# Nanobody design against a Bacteroidota STAS/SEC14 domain-containing protein

Target sequence: MEVTIDDQDGVIMRRFSGEVCFEDMIESWNRLLTSYPNLKQYKGILTNFLEADIKHEDNNLNGIVEFLKGYLDQLKDLKIAIVMDTPMVTNTIIVGQRVKSLQIKPFSTVEAALQWIEN

Starting nanobody (numbered sequentially): QVQLQESGGGLVQAGGSLRLSCAASGRTSGIYVMGWFRQAPGTEREFVAAILWSDDGTYYADSVKGRFTISIDKAKNTVYLQMNSLKPEDTAVYYCAAPGTSSSGRIEAYWGQGTQVTVSS

Folding the sequences together gives this model.
């Protein structure tokens, strides 16, 4: 598993490749929050799962929700785009509905996600 | 191994109704959410609705809220999408989807083959 985190034009980019588990997702969020202590300077966060093979465990949904609830004040003004083109996008929709104060939206292409964040 | 089979599509006039079904068979114990997506030619596949297995929580795209209702019959492992007040823009192939767990423990996407819904004006 590899994850890259960088930023361009006010958008923080997280890109995953290879086999990805729940712990990998949480660690990458911790890396992002450590590397970008002033999230207010950014328009949004784009997480790219197009090259990822996501490993699912029955409680991953609840774990992601509880993690995000711990950072609502830091994240609530950002557009958070999730790019994937598999039925795993259903988890993204449910997370967004359970953490309604955040703007989390799935997309099938990076281009569509960037358009949403920029506008 | 999970197989998803959609049914209930067809041709309907605007303002009409259709009920889609998605039956899951095989190793269904790993299913925790089921959803409906749709895709019109030349567009991205878009989320329509989802239902959680554990608490029957329902989720809808803004474009279908108030018109579509997702429900589940857990005894039959079947999810339904009741589509009312259909509009021509609802025309698409509708796919049932379940992000389940494979026998190897990795998440694999399960899709049905799709069912065509055509709404004429």
């Amino acid at each position: 598993m590899e994850v890259t985190i960088d930023d361009q034009d006010g958008v923080i980019m997280r890109r995953f490749s290879g086999e990805v588990c729940f712990e990998d997702m949480i660690e990458s969020w911790n890396r992002l929050l450590t590397s970008y202590p002033n999230l207010k300077q950014y328009k949004g966060i784009l997480t790219n799962f197009l090259e990822a093979d996501i490993k699912h465990e029955d409680n991953n949904l609840n774990g992601i929700v509880e993690f995000l609830k711990g950072y609502l004040d830091q994240l609530k003004d950002l557009k958070i785009a999730i790019v994937m083109d598999t039925p795993m996008v259903t988890n993204t929709i449910i997370v967004g509905q359970r953490v309604k104060s955040l703007q989390i939206k799935p997309f099938s292409t990076v281009e569509a996600a960037l358009q949403w964040i920029e506008n | 191994q999970v197989q998803l089979q959609e049914s209930g599509g067809g041709l309907v006039q605007a303002g009409g109704s259709l009920r889609l079904s998605c039956a899951a068979s095989g190793r269904t114990s790993g299913i925790y959410v089921m959803g409906w997506f749709r895709q019109a030619p030349g567009t991205e596949r878009e989320f329509v609705a989802a239902i959680l297995w554990s608490d029957d929580g329902t989720y809808y795209a803004d474009s279908v809220k108030g018109r579509f209702t997702i429900s589940i019959d857990k005894a039959k492992n079947t999810v339904y999408l009741q589509m009312n007040s259909l509009k021509p823009e609802d025309t698409a192939v509708y796919y049932c989807a379940a992000p389940g767990t494979s026998s190897s423990g990795r998440i694999e996407a399960y899709w049905g083959q799709g069912t065509q819904v055509t709404v004429s004006s």

All structures and mutation effects here came from computational prediction, not from measurement.

## 1. V33D, P99Q, T101R

With V33D in CDR1 and P99Q and T101R in CDR3, predicted affinity rose. The starting nanobody had no reliable placement, whereas here Gln99 lay against target Met88 and hydrogen-bonded to target Asn91. Asp33 only grazed target Thr90 and Asn91, as Arg101 did Glu57 and Asp58. No mutation could be credited alone, but together they became the template.

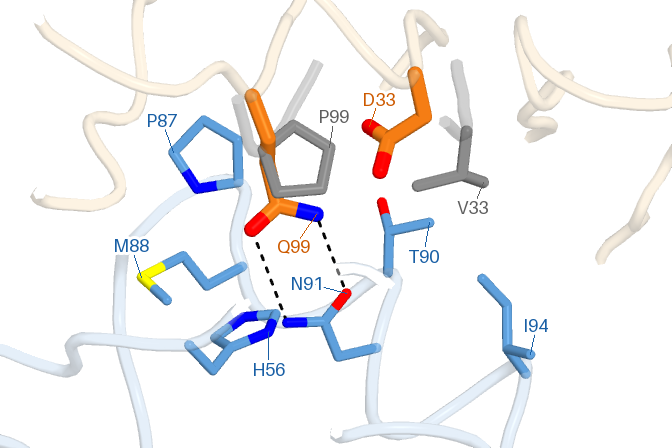
P99Q and V33D near target Met88, Thr90 and Asn91, with old side chains gray, new ones orange and target residues blue. Each close-up shows one of several predicted models, with close polar atoms joined by dashes; the text goes by what most predictions agree on, which may be fewer bonds.

## 2. A98F, R106K, A109W

The CDR3 mutations A98F, R106K and A109W lowered predicted affinity and left the binding mode uncertain. Both alanines had been near target Pro87, where aromatic rings may not have fitted. Arg106 had formed salt bridges with target Glu19 and Asp53.

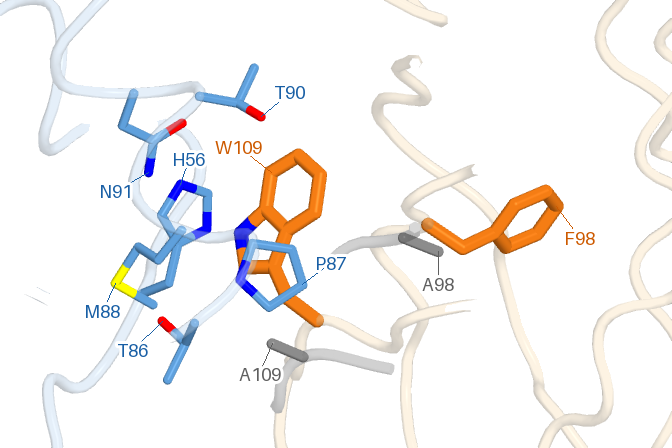
A109W and A98F near target Thr86, Pro87 and Met88.

## 3. G105F

G105F in CDR3 left predicted affinity about level and was not kept. Unlike glycine, the ring reached target Glu57. However, binder Tyr32 left target Asp58 and binder Arg106 lost its salt bridge to target Glu19, perhaps cancelling any gain.

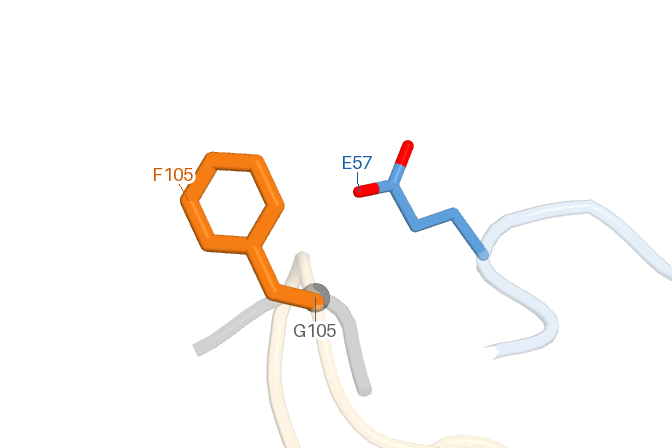
G105F beside target Glu57.

## 4. Y59Q, G105R

Predicted affinity fell sharply with Y59Q in CDR2 and G105R in CDR3, and no dependable pose remained. Tyr59 had rested on target Ile94 and Gln97 and hydrogen-bonded to Arg98, while Gly105 had no lasting contact. Losing the ring against this helix was a plausible cause, though not isolated.

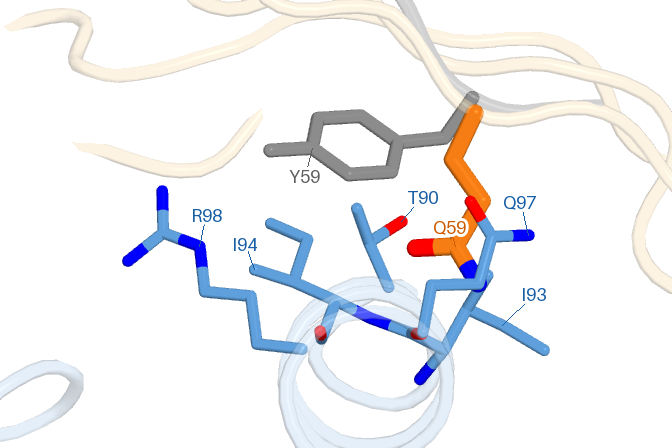
Y59Q overlaid on the template's pose, near target Ile94, Gln97 and Arg98.

## 5. R101V

R101V made little difference to predicted affinity, so arginine stayed. It had only brushed target Glu57 and Asp58, whereas valine met target His56. Binder Tyr32 shifted from Asp58 to His56, and binder Phe37 left target Pro87. The positive charge seemed dispensable in this template.

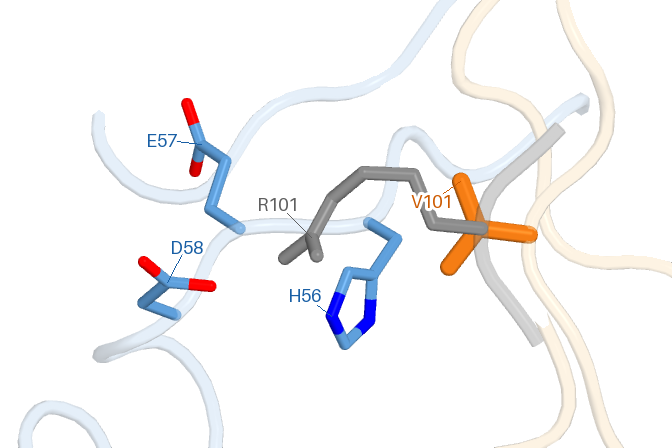
R101V beside target His56, Glu57 and Asp58.

## 6. Q99N

Predicted affinity was higher with Q99N, which entered the template. The shorter amide traded the hydrogen bond to target Asn91 for bonds to the backbone of Pro87 and Met88, nestling against both. Binder Tyr32, Arg101 and the Gly105 backbone also engaged target His56, suggesting a closer fit of the loops.

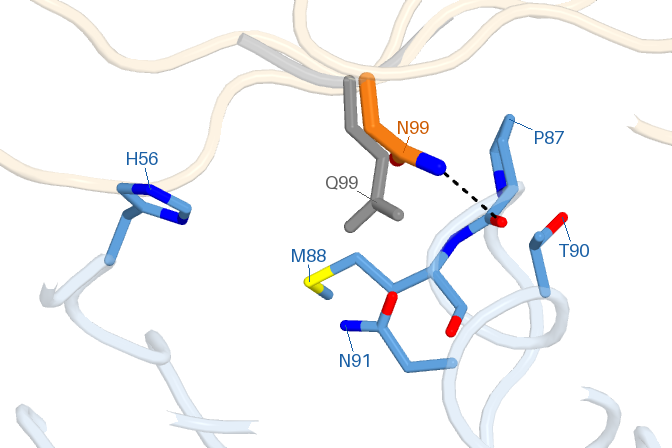
Q99N near target Pro87, Met88 and Asn91.

## 7. Y32T

Y32T in CDR1 was expected to hurt binding. Tyrosine had leaned on target His56, but threonine, probably too short, made no persistent contact. Binder Ile107 also came away from target Ile54.

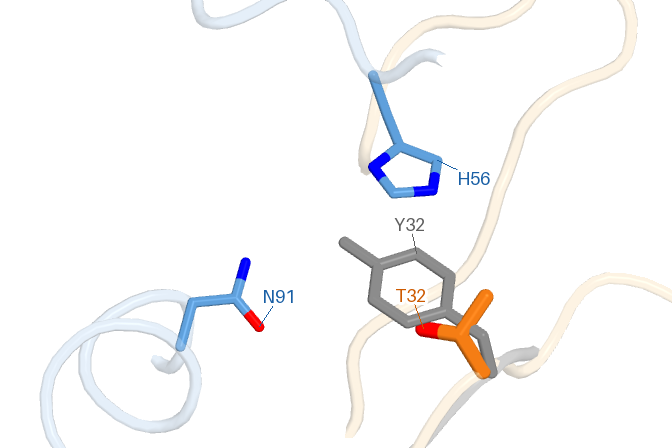
Y32T near target His56 and Asn91.

## 8. D33T, N99F, R101H

Together, D33T, N99F and R101H gave much lower predicted affinity and no trustworthy placement. Asp33 had been marginal at the interface, and Arg101 had touched target His56. Phenylalanine could not reproduce Asn99's side-chain hydrogen bonds to the target backbone, making it a likely contributor.

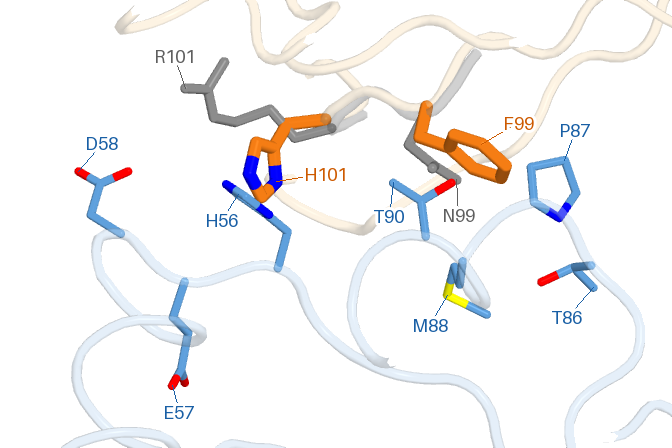
N99F and R101H overlaid on the template's pose, near target His56, Pro87 and Met88.

## 9. Y32R, W53V, N99Q

Y32R, W53V and N99Q raised predicted affinity, giving a new template. Arg32 gave up tyrosine's contact with target His56 and hydrogen-bonded to target Asn91. Gln99 also bonded to Asn91 while staying against Pro87 and Met88. CDR2 position 53 made no steady contact with either side chain, and the backbone bond to His56 passed from binder Gly105 to Ile107. Since asparagine had earlier outperformed glutamine, the preferred amide may have depended on its neighbors.

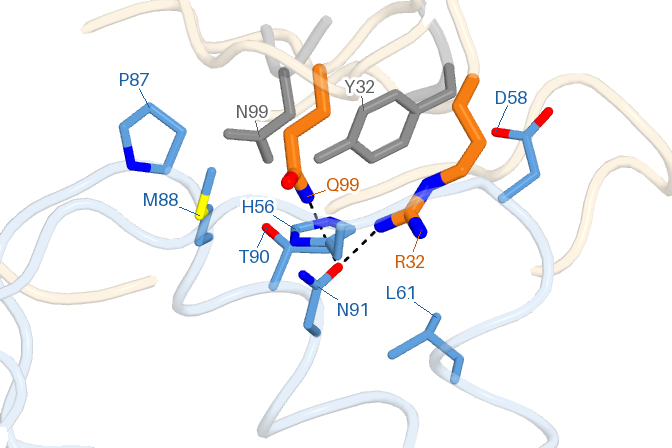
N99Q and Y32R near target His56, Met88 and Asn91.

## 10. A50S, Y59G, I107K

A50S, Y59G and I107K brought a steep fall in predicted affinity, with the pose unresolved. Ala50 had only skimmed target Thr90, but Tyr59 had covered target Ile94 and Gln97, and Ile107 had lain along target His56. Removing the ring and adding a charge near target Lys55 were both possible causes.

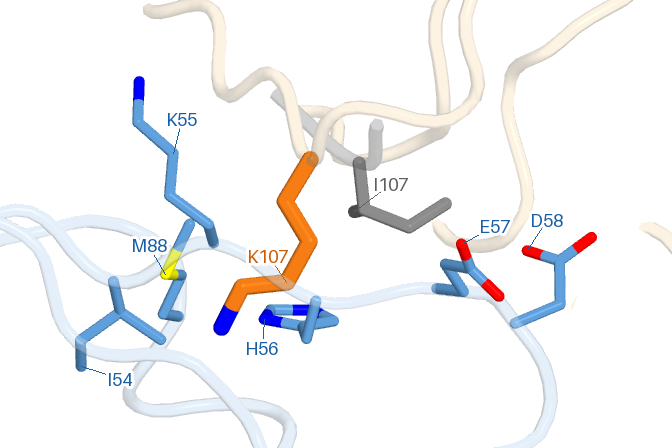
I107K overlaid on the template's pose, near target Ile54, Lys55 and His56.

## 11. L52F, Q99R, R101P

Combining L52F, Q99R and R101P was expected to hurt badly, and the nanobody could not be placed reliably. Leu52 in CDR2 had touched target Ile94, Gln99 had bonded to target Asn91, and Arg101 had by now paired with target Asp58. Proline could not form that salt bridge, and the larger side chains may have crowded the helix.

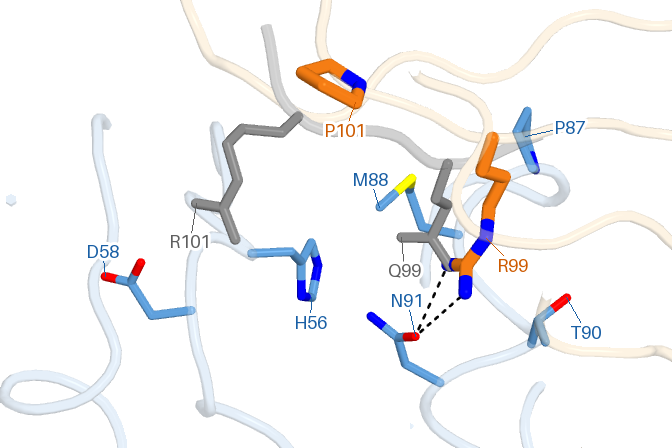
Q99R and R101P near target Asp58, Met88 and Asn91.

## 12. R32K, L52F

Predicted affinity was far lower with R32K and L52F. Lys32 formed a salt bridge with target Asp58 in place of arginine's hydrogen bond to Asn91. Phe52 still touched target Ile94, but binder Tyr59 lost target Gln97 and binder Ile107 lost its backbone bond to target His56. Either mutation could have disturbed the fit.

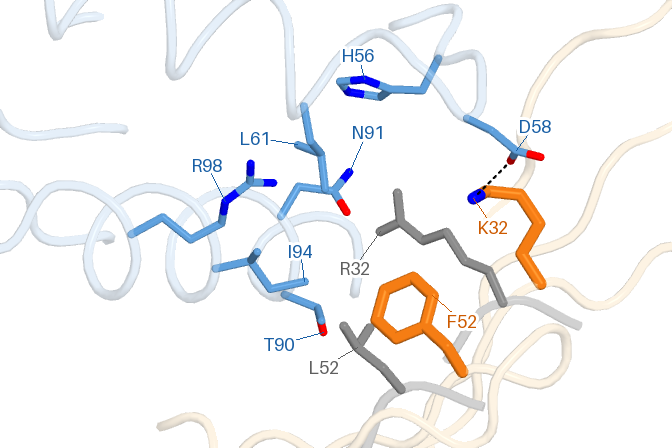
R32K and L52F near target Asp58, Asn91 and Ile94.

## 13. G57S

G57S in CDR2 raised predicted affinity and was carried forward. Neither residue steadily touched the target, so contacts did not explain the gain. Serine may have made the loop less flexible.

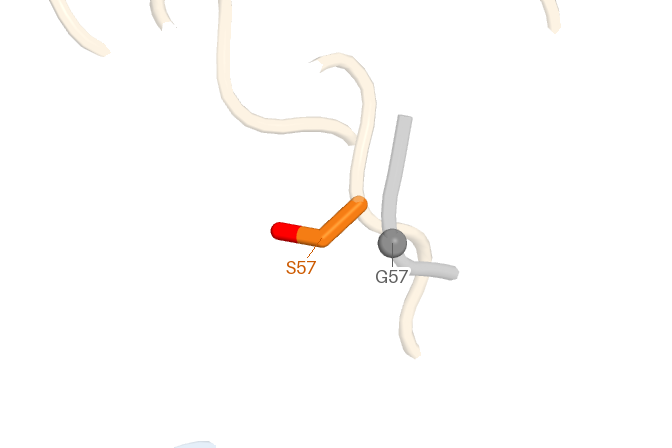
G57S, with no target residue close enough to draw.

## 14. A97W

With A97W, at the base of CDR3, predicted affinity dropped steeply and no convincing pose survived. Alanine's methyl group had sat against target Pro87, probably leaving no room for an indole ring.

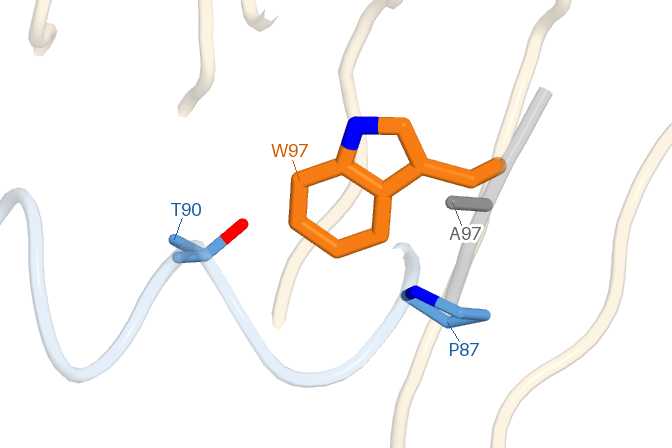
A97W near target Pro87 and Thr90.

## 15. Y110K

Y110K in CDR3 lowered predicted affinity. Both side chains merely grazed target Pro87, but binder Phe37 and Gln99 lost contact with that proline, and binder Phe47 with target Thr90. Binder Ile107 did reach target Met88. The tyrosine may have supported the binding surface indirectly.

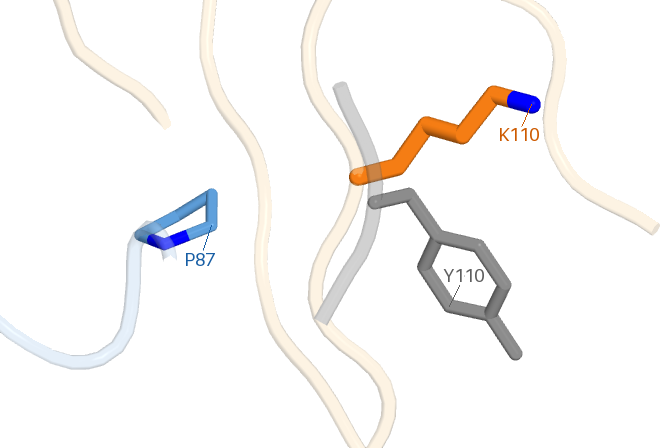
Y110K beside target Pro87.

## 16. Q99L

Q99L was expected to hurt binding considerably. Leucine kept the contacts with target Pro87 and Met88 but could not hydrogen-bond to Asn91. Binder Arg32 gained a bond to target Thr90, while binder Glu44 slipped off target Ser108. Similar bulk apparently could not replace the amide.

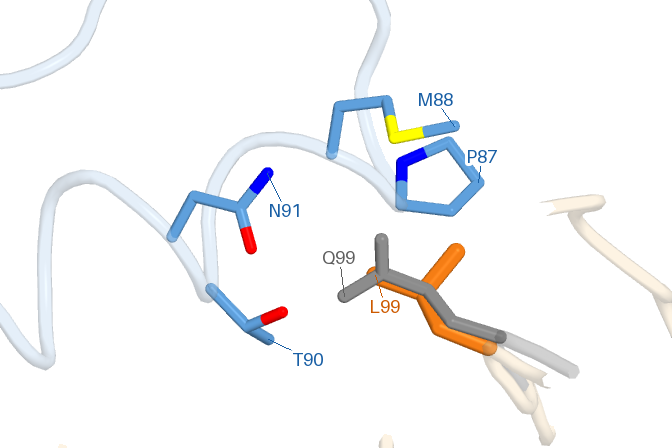
Q99L near target Pro87, Met88 and Asn91.

## 17. A97V

Predicted affinity fell a long way with A97V. Valine still met target Pro87, but binder Gln99 lost target Met88 and Asn91, and binder Glu44 lost its bond to the target's Ser108 backbone. Even this small branch seemed to wedge the surfaces apart, consistent with the tryptophan result.

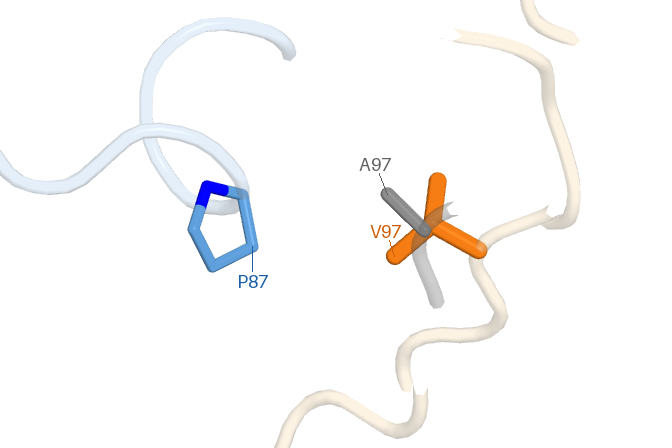
A97V beside target Pro87.

## 18. G100E, I107L

The CDR3 pair G100E and I107L gave higher predicted affinity and joined the template. Position 100 had no stable contact before or after. Ile107 had rested on target His56, whereas leucine made a backbone hydrogen bond there and lay against Asp58. Binder Arg32 gained a salt bridge to Asp58, although binder Gln99 left target Pro87. A better grip around Asp58 may explain the pair's gain.

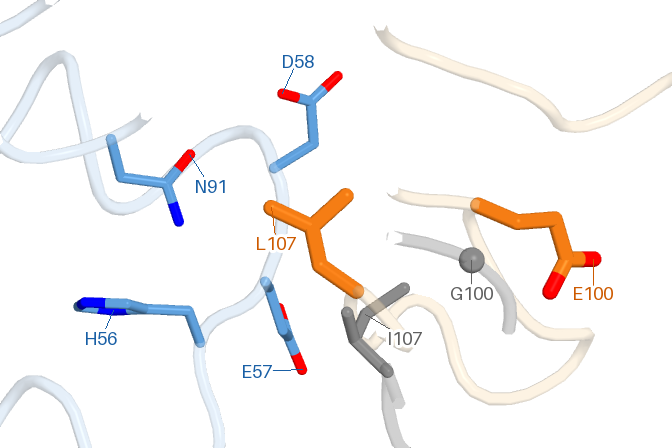
I107L and G100E near target His56, Glu57 and Asp58.

## 19. Q99F

Q99F greatly lowered predicted affinity. The ring touched target Pro87 and Met88, and binder Leu107 gained contact with target His56, but the hydrogen bond to Asn91 vanished. Binder Glu44 also lost target Ser108 and Thr109. As with leucine, nonpolar contact seemed a poor substitute for hydrogen bonding.

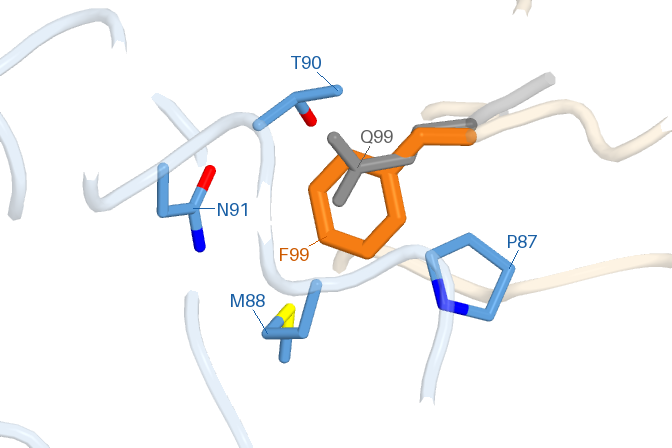
Q99F near target Pro87, Met88 and Asn91.

## What the predictions favor

Mutant 18 was the best design, with a confidently modelled interface and far higher predicted affinity than the start. It carried Y32R, V33D, W53V, G57S, P99Q, G100E, T101R and I107L.

Final sequence: QVQLQESGGGLVQAGGSLRLSCAASGRTSGIRDMGWFRQAPGTEREFVAAILVSDDSTYYADSVKGRFTISIDKAKNTVYLQMNSLKPEDTAVYYCAAQERSSSGRLEAYWGQGTQVTVSS

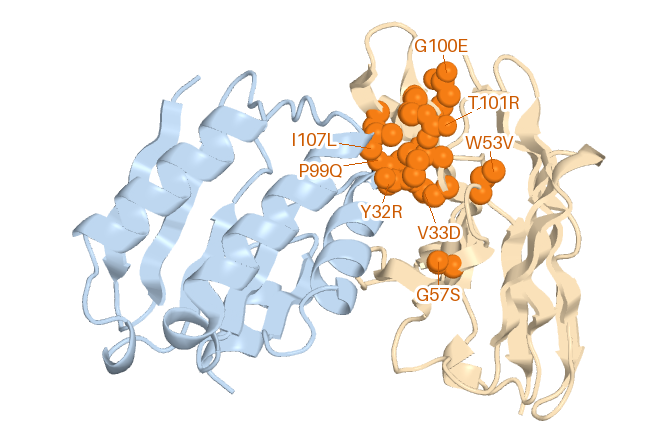
The final complex, with the target pale blue, the nanobody pale orange and side chains that differ from the start as orange spheres.

The predictions favored a close, largely nonpolar fit along the target's helical stretch from Pro87 to Gln97. Binder Ala97, Ala109, Phe37 and Trp111 surrounded target Pro87, while binder Phe47 and Tyr59 covered target Thr90, Ile93, Ile94 and Gln97. Position 97 needed to stay small, and position 99 did best with an amide able to hydrogen-bond, finally glutamine reaching target Asn91.

Polar contacts flanked this core. Binder Arg32 linked target Asn91 and Asp58, and binder Arg101 also paired with Asp58, though valine had served equally well at 101 earlier. Binder Leu107 bonded through its backbone to target His56, and framework Glu44 held the target's Ser108–Thr109 loop.

The predictions argued against larger residues at binder position 97, hydrophobic ones at 99, threonine at 32 and lysine at 110. Replacing Tyr59 or Leu52, or enlarging Ala98 and Ala109, also looked unfavorable, but only alongside other mutations.